# Fitting a minibinder to a DUF3833 family protein

The site on this target, a DUF3833 family protein from Alphaproteobacteria, posed a mixed chemical problem: greasy leucine, methionine and valine side chains lay among charged groups and exposed backbone. A binder had to cover nonpolar surface without stranding polar atoms away from water. All structures and binding changes here were computed, and none was measured.

Target sequence: MNRLYFAILPLALMASQATAAPLTDPLRFWVGRTETVSTIKVMMKKAFKTRSTGRGEIKPDGTLELVQRVEDEGQAPRERRWRIRKAGPNRFVGTMNEAKGPVVIEEVGGRYRFRFKMDGNLSVEQWITPQPGGKSGRSLLTIKKLGLTVAKSEGTIRKLD

Starting 75-residue helical binder: EYETVKKAESGLPEEELENSIKETEKQMEYEKRTKIKKKKKKYDDPDIEYFLNMEADEFYEFLKELLEEARKRNQ

Computed backbone of the complex, before any changes:
Amino acid sequence: MNRLYFAILPLALMASQATAAPLTDPLRFWVGRTETVSTIKVMMKKAFKTRSTGRGEIKPDGTLELVQRVEDEGQAPRERRWRIRKAGPNRFVGTMNEAKGPVVIEEVGGRYRFRFKMDGNLSVEQWITPQPGGKSGRSLLTIKKLGLTVAKSEGTIRKLD
Amino acid sequence: EYETVKKAESGLPEEELENSIKETEKQMEYEKRTKIKKKKKKYDDPDIEYFLNMEADEFYEFLKELLEEARKRNQ
Repeated sequence: MNRLYFAILPLALMASQATAAPLTDPLRFWVGRTETVSTIKVMMKKAFKTRSTGRGEIKPDGTLELVQRVEDEGQAPRERRWRIRKAGPNRFVGTMNEAKGPVVIEEVGGRYRFRFKMDGNLSVEQWITPQPGGKSGRSLLTIKKLGLTVAKSEGTIRKLD
Repeated sequence: EYETVKKAESGLPEEELENSIKETEKQMEYEKRTKIKKKKKKYDDPDIEYFLNMEADEFYEFLKELLEEARKRNQ
């Protein structure tokens, strides 16, 4: 980073440090308990916050099974169930119970890009950026309906154990 | 990073809206040709559920209204 930003903590190193460091074992990040806290902005609506907790386990065949429980105030809890396996040097594939078709994850520049479809002509793209220490990640998520961005989310994922 | 920005909501770009309209027209044609019927789905957030459950033809009318509004603001 060649510049100092007063609104953003200045970096002492030059531009080559804009890329996040990849996780050594990305699926193990999710093993055990995790918490995700997000702010969601839906087109034409006020932003709101949501929280979820996840429990993950790597099965003997190397597949991550992750169950996230979404705990929003005033709503019934929901589950998101993921099954993710390594499919190449920088690639993971799997399923999620709300996804239409596969979930594809690629490592790009030390960040992890999730892409999948949902019913309603929705496409989801989520970027997870690991943070120093390997115990948290930042999440940026975009939902498009037929080419129009209709929702964005940003949040933090933290390992609890 | 995302911030709460009312300006962003009022400043939807015409090009993105026009491209979305074209994509939606293609989806409507595909659905007629294949006779696919979309299924309503419950989501975590009622505002997301309503908006994201719009059928392609409903979304098309919504997009045309947004484009008309965007063109008025750009006069």

Each trial edited the working design, meaning the best binder so far, and was compared with it. Edits were carried forward only where stated. Residues belong to the binder unless marked as the target's.

## Helix 2 and the target's leucine turn

Trial 1 made S20→A and E31→P in helix 2. S20 had hydrogen-bonded to the backbone of target L146 and rested against target L148, while E31 grazed target N121. The pair greatly weakened predicted binding. A20 made only faint contact, P31 had no steady partner, and Q27 lost its packing. Both the missing hydroxyl and a proline within the helix could have contributed.

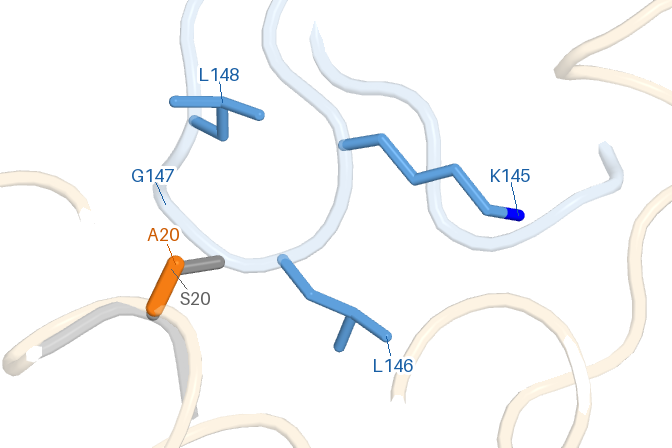
S20→A beside target K145, L146, G147 and L148, with the old side chain gray, the new one orange and target residues blue. Throughout, dashed lines are the polar contacts of just the one model drawn; only those that persist from model to model count as bonds in the text.

Trial 2 combined T24→V, where threonine had touched target L146, with F62→G, where a helix 4 ring had met target M43. Introducing them sharply decreased predicted affinity. No reliable bound arrangement emerged, so contacts could not explain the loss, though glycine may have destabilized helix 4.

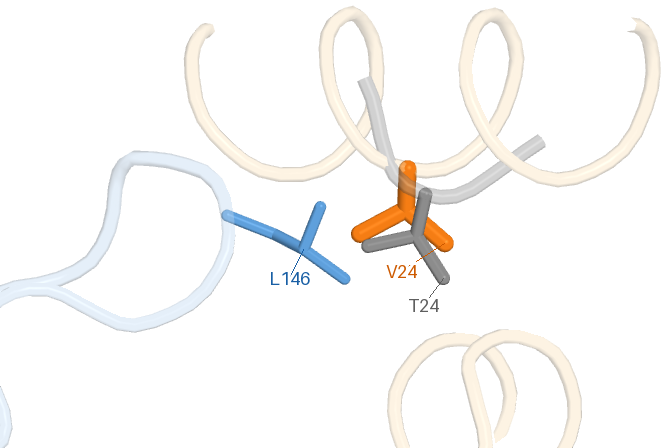
T24→V beside target L146.

Trial 3 made Q27→I and, in helix 3, I48→W. Q27 had lain against target N121 and L146, and I48 against target V42. With these edits, recognition was expected to deteriorate. W48 still reached target V42, but I27 kept only target L146. Either the lost amide or the bulky indole might have been responsible.

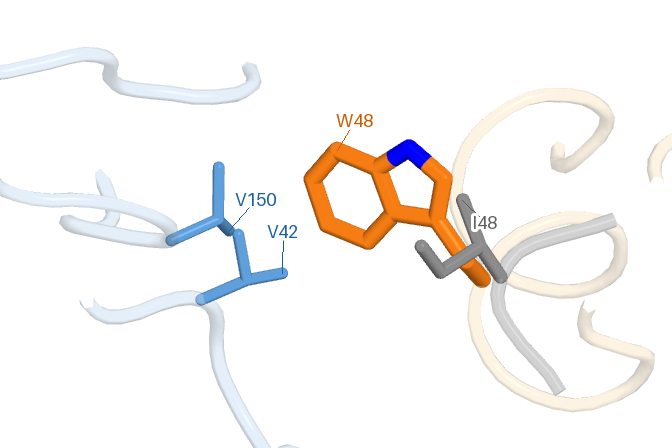
I48→W near target V42 and V150, with the old binder laid onto the new pose.

Trial 4 paired E23→Q with A56→W in helix 4. E23 had leaned on target L146, which A56 only brushed. As modeled, the pair appeared to impair binding severely. The binder could not be placed with confidence; one possibility was that tryptophan overfilled a space suited to alanine.

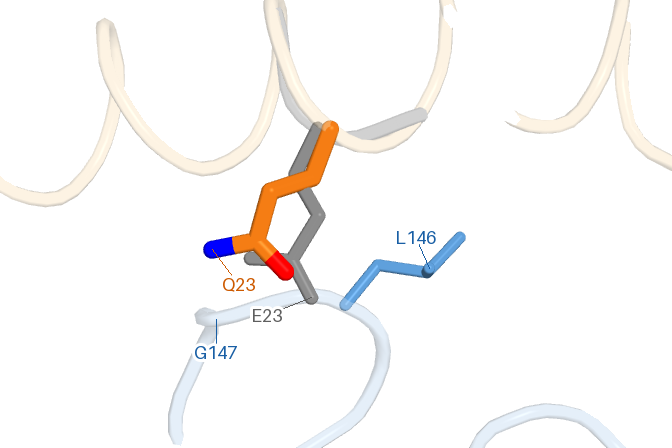
E23→Q beside target L146 and G147.

Trial 5 made E23→W and L52→V, replacing side chains that touched target L146 and L122, respectively. These edits in the binder left predicted binding about as it was. W23 stayed on target L146, while V52 and K41 met target D119. Position 23 seemed to have room for a large ring.

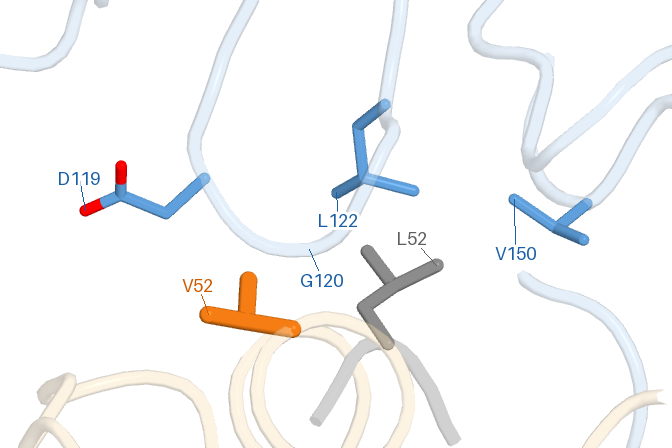
L52→V among target D119, G120, L122 and V150.

## Helices 3 and 4 and their neighbors

Trial 6 made E16→D and F59→M. E16 had touched target L148 and hydrogen-bonded to the backbone of target T149; F59 had covered target K145, L146 and L148. The prediction flagged this variant as probably looser than the working design. M59 retained those partners, but D16 disengaged and L17 left target L148. Aspartate was plausibly too short to reach the strand.

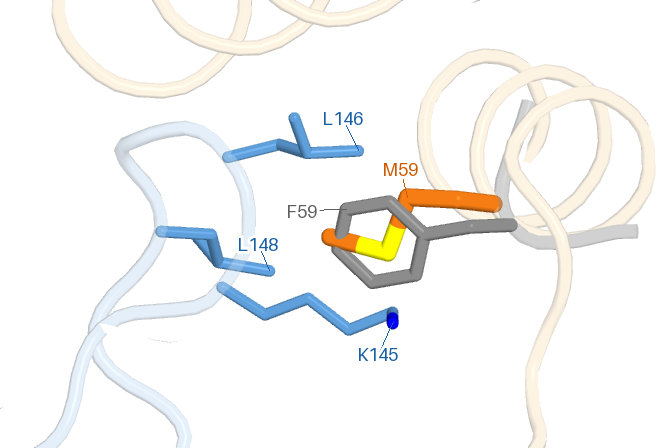
F59→M against target K145, L146 and L148.

Trial 7 made D47→Y in helix 3 and L63→I in helix 4, where the old residues had only skimmed target K45 and L148, respectively. The pair improved predicted binding, and both edits entered the working design. Y47 settled against target F48, D45 gained a salt bridge to target R78, and L52 reached target D119. Since I63 remained peripheral, the new aromatic contact was the likelier cause, although it was not tested alone.

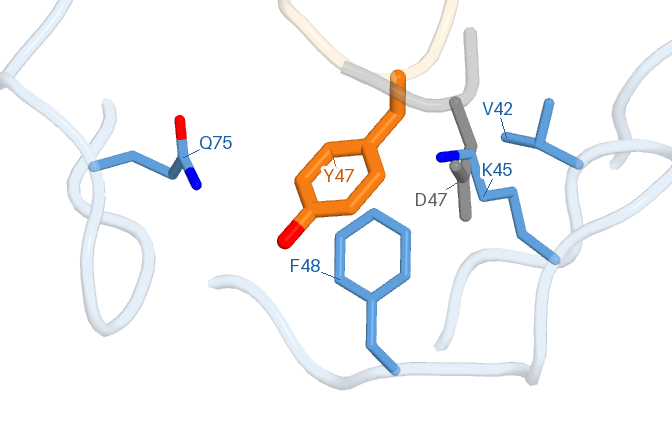
D47→Y near target V42, K45, F48 and Q75.

Trial 8 made F51→Q and L52→N in helix 3. F51 had contacted target V42, M43, K145 and V150, and L52 target D119 and L122. Introducing the amides greatly decreased predicted affinity. Q51 kept a backbone hydrogen bond to target K145 but lost target V42 and M43, while N52 bonded to the backbone of target G120. That polar gain apparently could not repay the loss of two adjacent hydrophobic side chains.

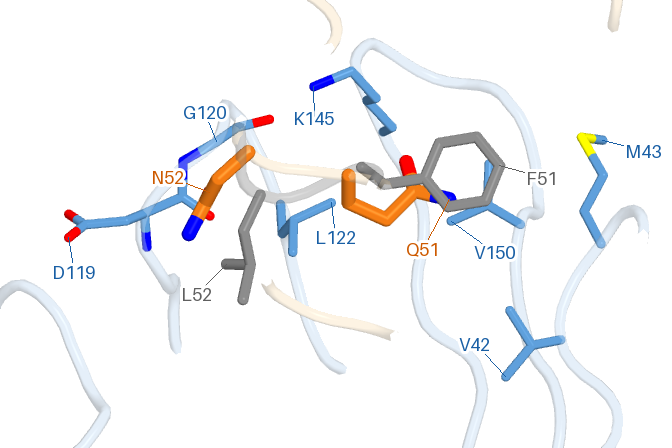
F51→Q and L52→N among target V42, M43, D119, G120, L122, K145 and V150.

Trial 9 made Q27→H and M54→D. Q27 had rested on target N121 and L146, and loop residue M54 had hydrogen-bonded through its backbone to target K145. With both in place, recognition was expected to deteriorate badly. No dependable pose was available to explain why, though a new charge at position 54 might have disturbed the loop.

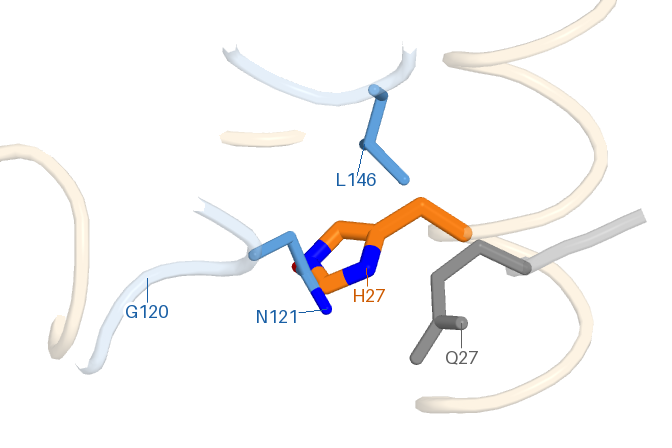
Q27→H near target G120, N121 and L146, with the variant laid onto the earlier design's pose.

Trial 10 made F51→D and F59→A, replacing rings that together spanned target V42, M43, K145, L146, L148 and V150. In the model, this appeared to impair binding severely. The bound geometry was uncertain, but removing both rings while placing a charge beside nonpolar surface was a plausible cause.

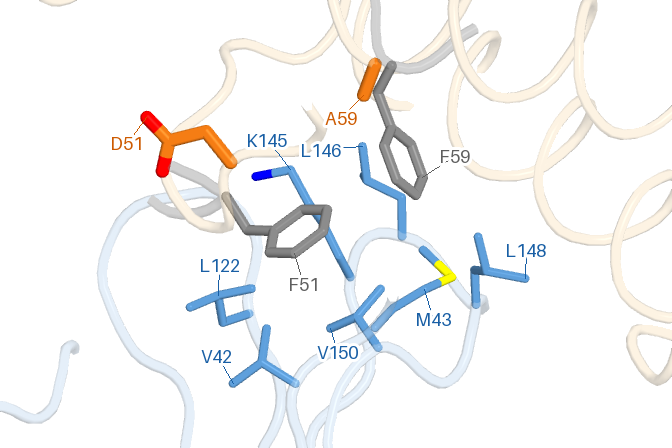
F51→D and F59→A among target V42, M43, L122, K145, L146, L148 and V150.

## Helix 1 and the binder's loops

Trial 11 made E9→F in helix 1 and K38→A in a loop. E9 had formed a salt bridge with target K41, while K38 sat near the like-charged target K100. These edits strengthened predicted binding and were carried forward. The pose shifted: F9 lay on target M43 and L148, A38 on target G120 and A8 on target M44, and Q27 hydrogen-bonded to target N121. L17 and S20 left target L148. Added hydrophobic burial and relieved repulsion may both have helped.

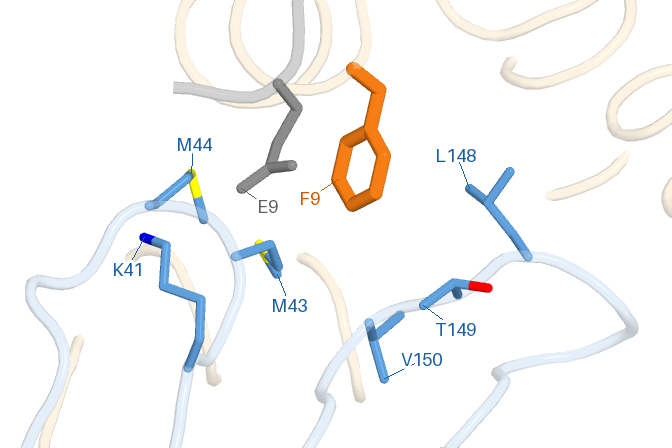
E9→F near target K41, M43, M44, L148, T149 and V150.

Trial 12 made the loop edit L12→A and the reversion I63→L; both old side chains had pressed on target L148. The prediction marked the variant as probably tighter, and it became the working design. Both new residues only grazed target L148, while E23 regained a hydrogen bond to the backbone of target G147, lost in the previous trial. Less crowding may have let helix 2 seat better.

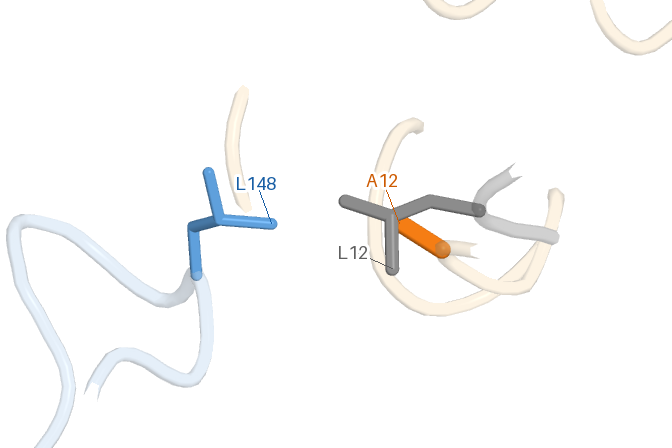
L12→A beside target L148.

## Around the target's K145–V150 hairpin

Trial 13 made S20→I and F59→E. S20 had bonded to the backbone of target L146, and F59 had covered target K145, L146 and L148. The pair greatly weakened predicted binding. E59 formed a salt bridge with target K145 but left target L148, I20 lacked the serine's hydrogen bond, and E16 lost its hold on target L148 and T149. The charge pair seemingly could not offset those losses.

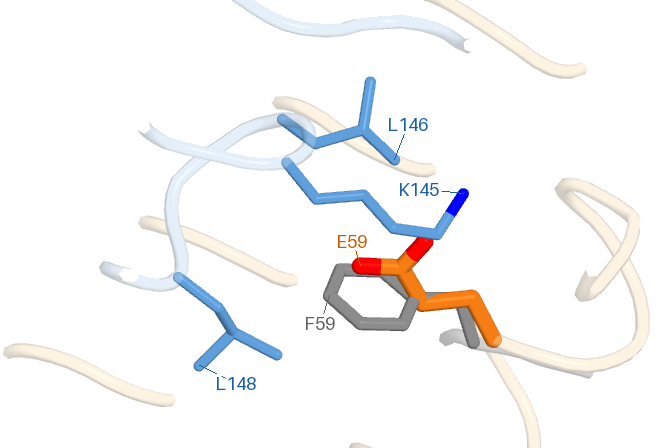
F59→E against target K145, L146 and L148.

Trial 14 made F9→L and F59→Y. F9 had touched target M43, L148 and V150, and F59 target K145, L146 and L148. Introducing them left predicted affinity essentially unchanged. L9 retained target M43 and L148; Y59 gave up target L148 but hydrogen-bonded to the backbone of target K145. Both replacements probably preserved enough nonpolar bulk.

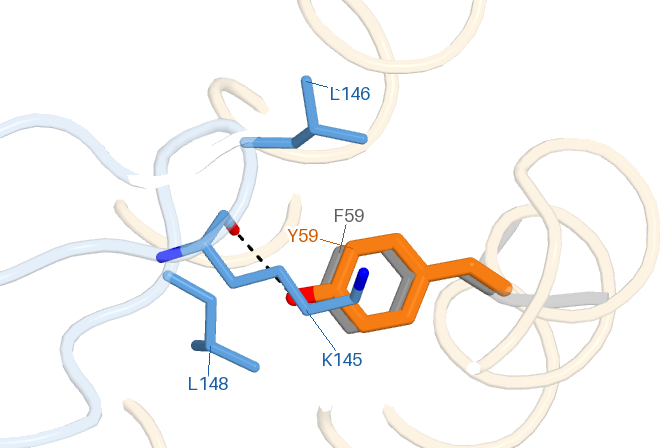
F59→Y against target K145, L146 and L148.

Trial 15 made S20→F and E23→M, at residues that had hydrogen-bonded to the target backbone at L146 and G147, respectively. With these edits, recognition was expected to deteriorate sharply. Both new side chains still touched the turn, but neither bond survived, and E16 lost target L148 and T149. The ring may have pushed helix 2 away.

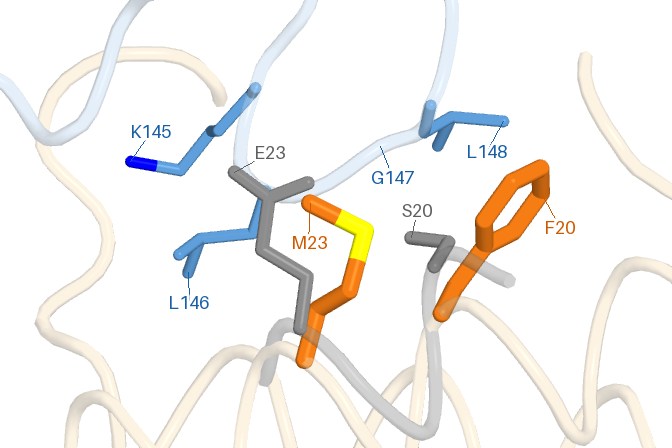
S20→F and E23→M along target K145, L146, G147 and L148.

## The target's flanking loops

Trial 16 made Q27→Y and A38→P. Q27 had hydrogen-bonded to target N121 and touched target L146, while A38 met target G120. As modeled, binding appeared largely unaffected. Y27 contacted both partners without the hydrogen bond, P38 made only glancing contact, and M54 lost its bond to target K145. New packing of L63 against target L148 may have compensated.

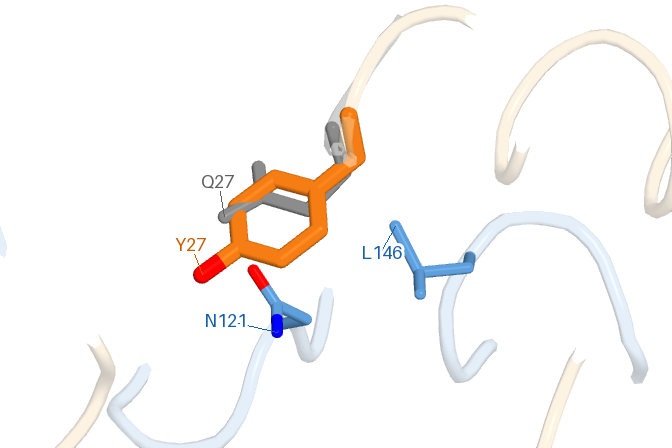
Q27→Y beside target N121 and L146.

Trial 17 made E23→D and F51→S. E23 had bonded to the backbone of target G147, and F51 had contacted target M44, K145, L148 and V150. These edits left predicted binding about where it stood. D23 kept only its packing against target L146, and S51 scarcely reached the target. However, I48 gained target M43 and L52 gained target V150, suggesting that hydrophobic neighbors could cover for the missing ring.

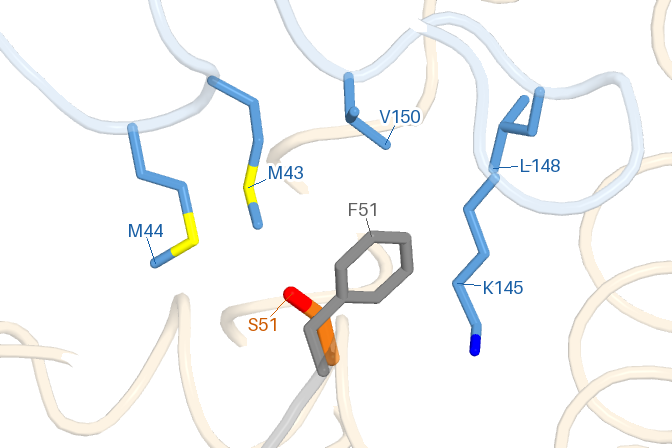
F51→S among target M43, M44, K145, L148 and V150.

Trial 18 made I48→V and F59→L. I48 had rested on target V42 and K45, and F59 on target K145, L146 and L148. The prediction flagged the variant as probably indistinguishable from the working design. V48 kept both partners, L59 lost target L148, and D44 gained a salt bridge with target K45. Smaller hydrophobic residues appeared adequate here.

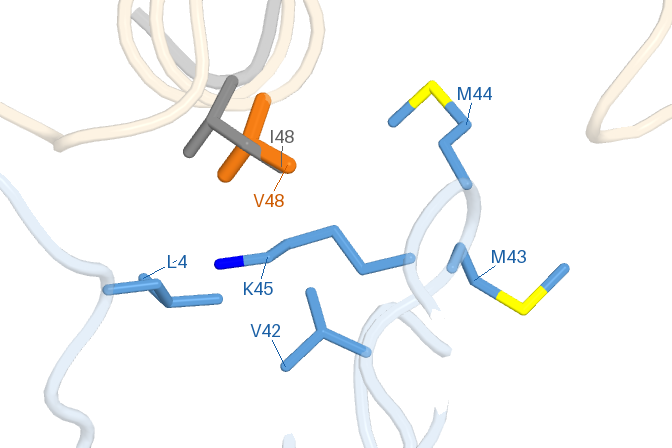
I48→V near target L4, V42, M43, M44 and K45.

Trial 19 made A8→S and L52→G. A8 had touched target M44, and the backbone of L52 had hydrogen-bonded to target K145. The pair weakened predicted binding. In a shifted pose, S8 stayed on target M44, but G52 lost the bond, I48 left target K45 and F51 left target K145. Glycine may have loosened helix 3.

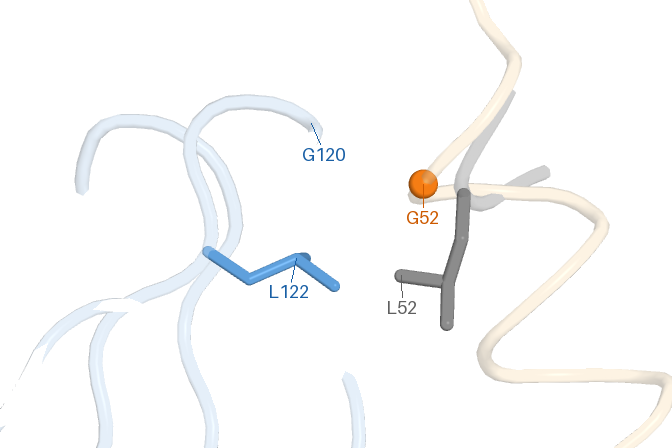
L52→G near target G120 and L122, with the old binder laid onto the new pose.

## The whole interface

The best design overall came from trial 12 and was predicted to bind far better than the start. It carried E9→F, L12→A, K38→A and D47→Y, with position 63 restored to leucine.

Final sequence: EYETVKKAFSGAPEEELENSIKETEKQMEYEKRTKIKAKKKKYDDPYIEYFLNMEADEFYEFLKELLEEARKRNQ

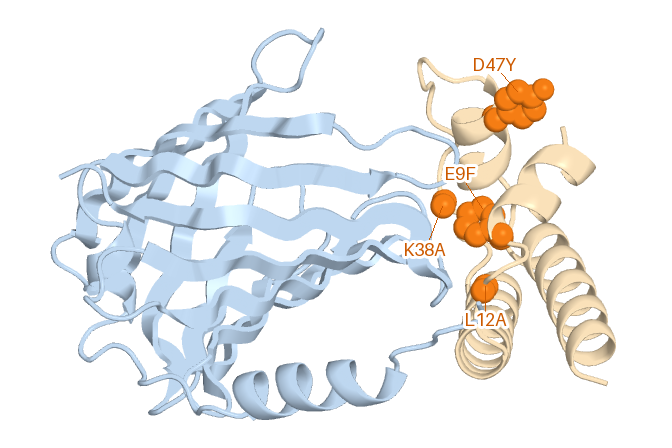
The final complex, with the target pale blue, the binder pale orange and side chains that differ from the start as orange spheres.

The predictions favored a binder that gripped the target's K145–V150 hairpin with both hydrogen bonds and nonpolar packing, though paired edits left each residue's share an inference. On helix 2, this meant a long glutamate at 16 reaching target T149 and a small serine at 20 bonding to the backbone of target L146. E23, T24 and Q27 surrounded that leucine, with tryptophan or aspartate tolerated at 23 and tyrosine at 27.

Elsewhere, the models favored phenylalanine or leucine at 9 over target M43 and L148, and phenylalanine, tyrosine or leucine at 59 against target K145 and L146. They also preferred aliphatic residues at 48 and 52, tyrosine at 47, and small uncharged residues at 12 and 38. F51 made broad contact but appeared replaceable while its hydrophobic neighbors remained.

The changes to avoid, on these predictions, were nonpolar replacements for S20, alanine or a negative charge at 59, and removal of F51 together with L52 or F59. Glycine or proline within helices, tryptophan at 48 or 56, and aspartate at 16 or 54 also appeared only in variants predicted to bind less well.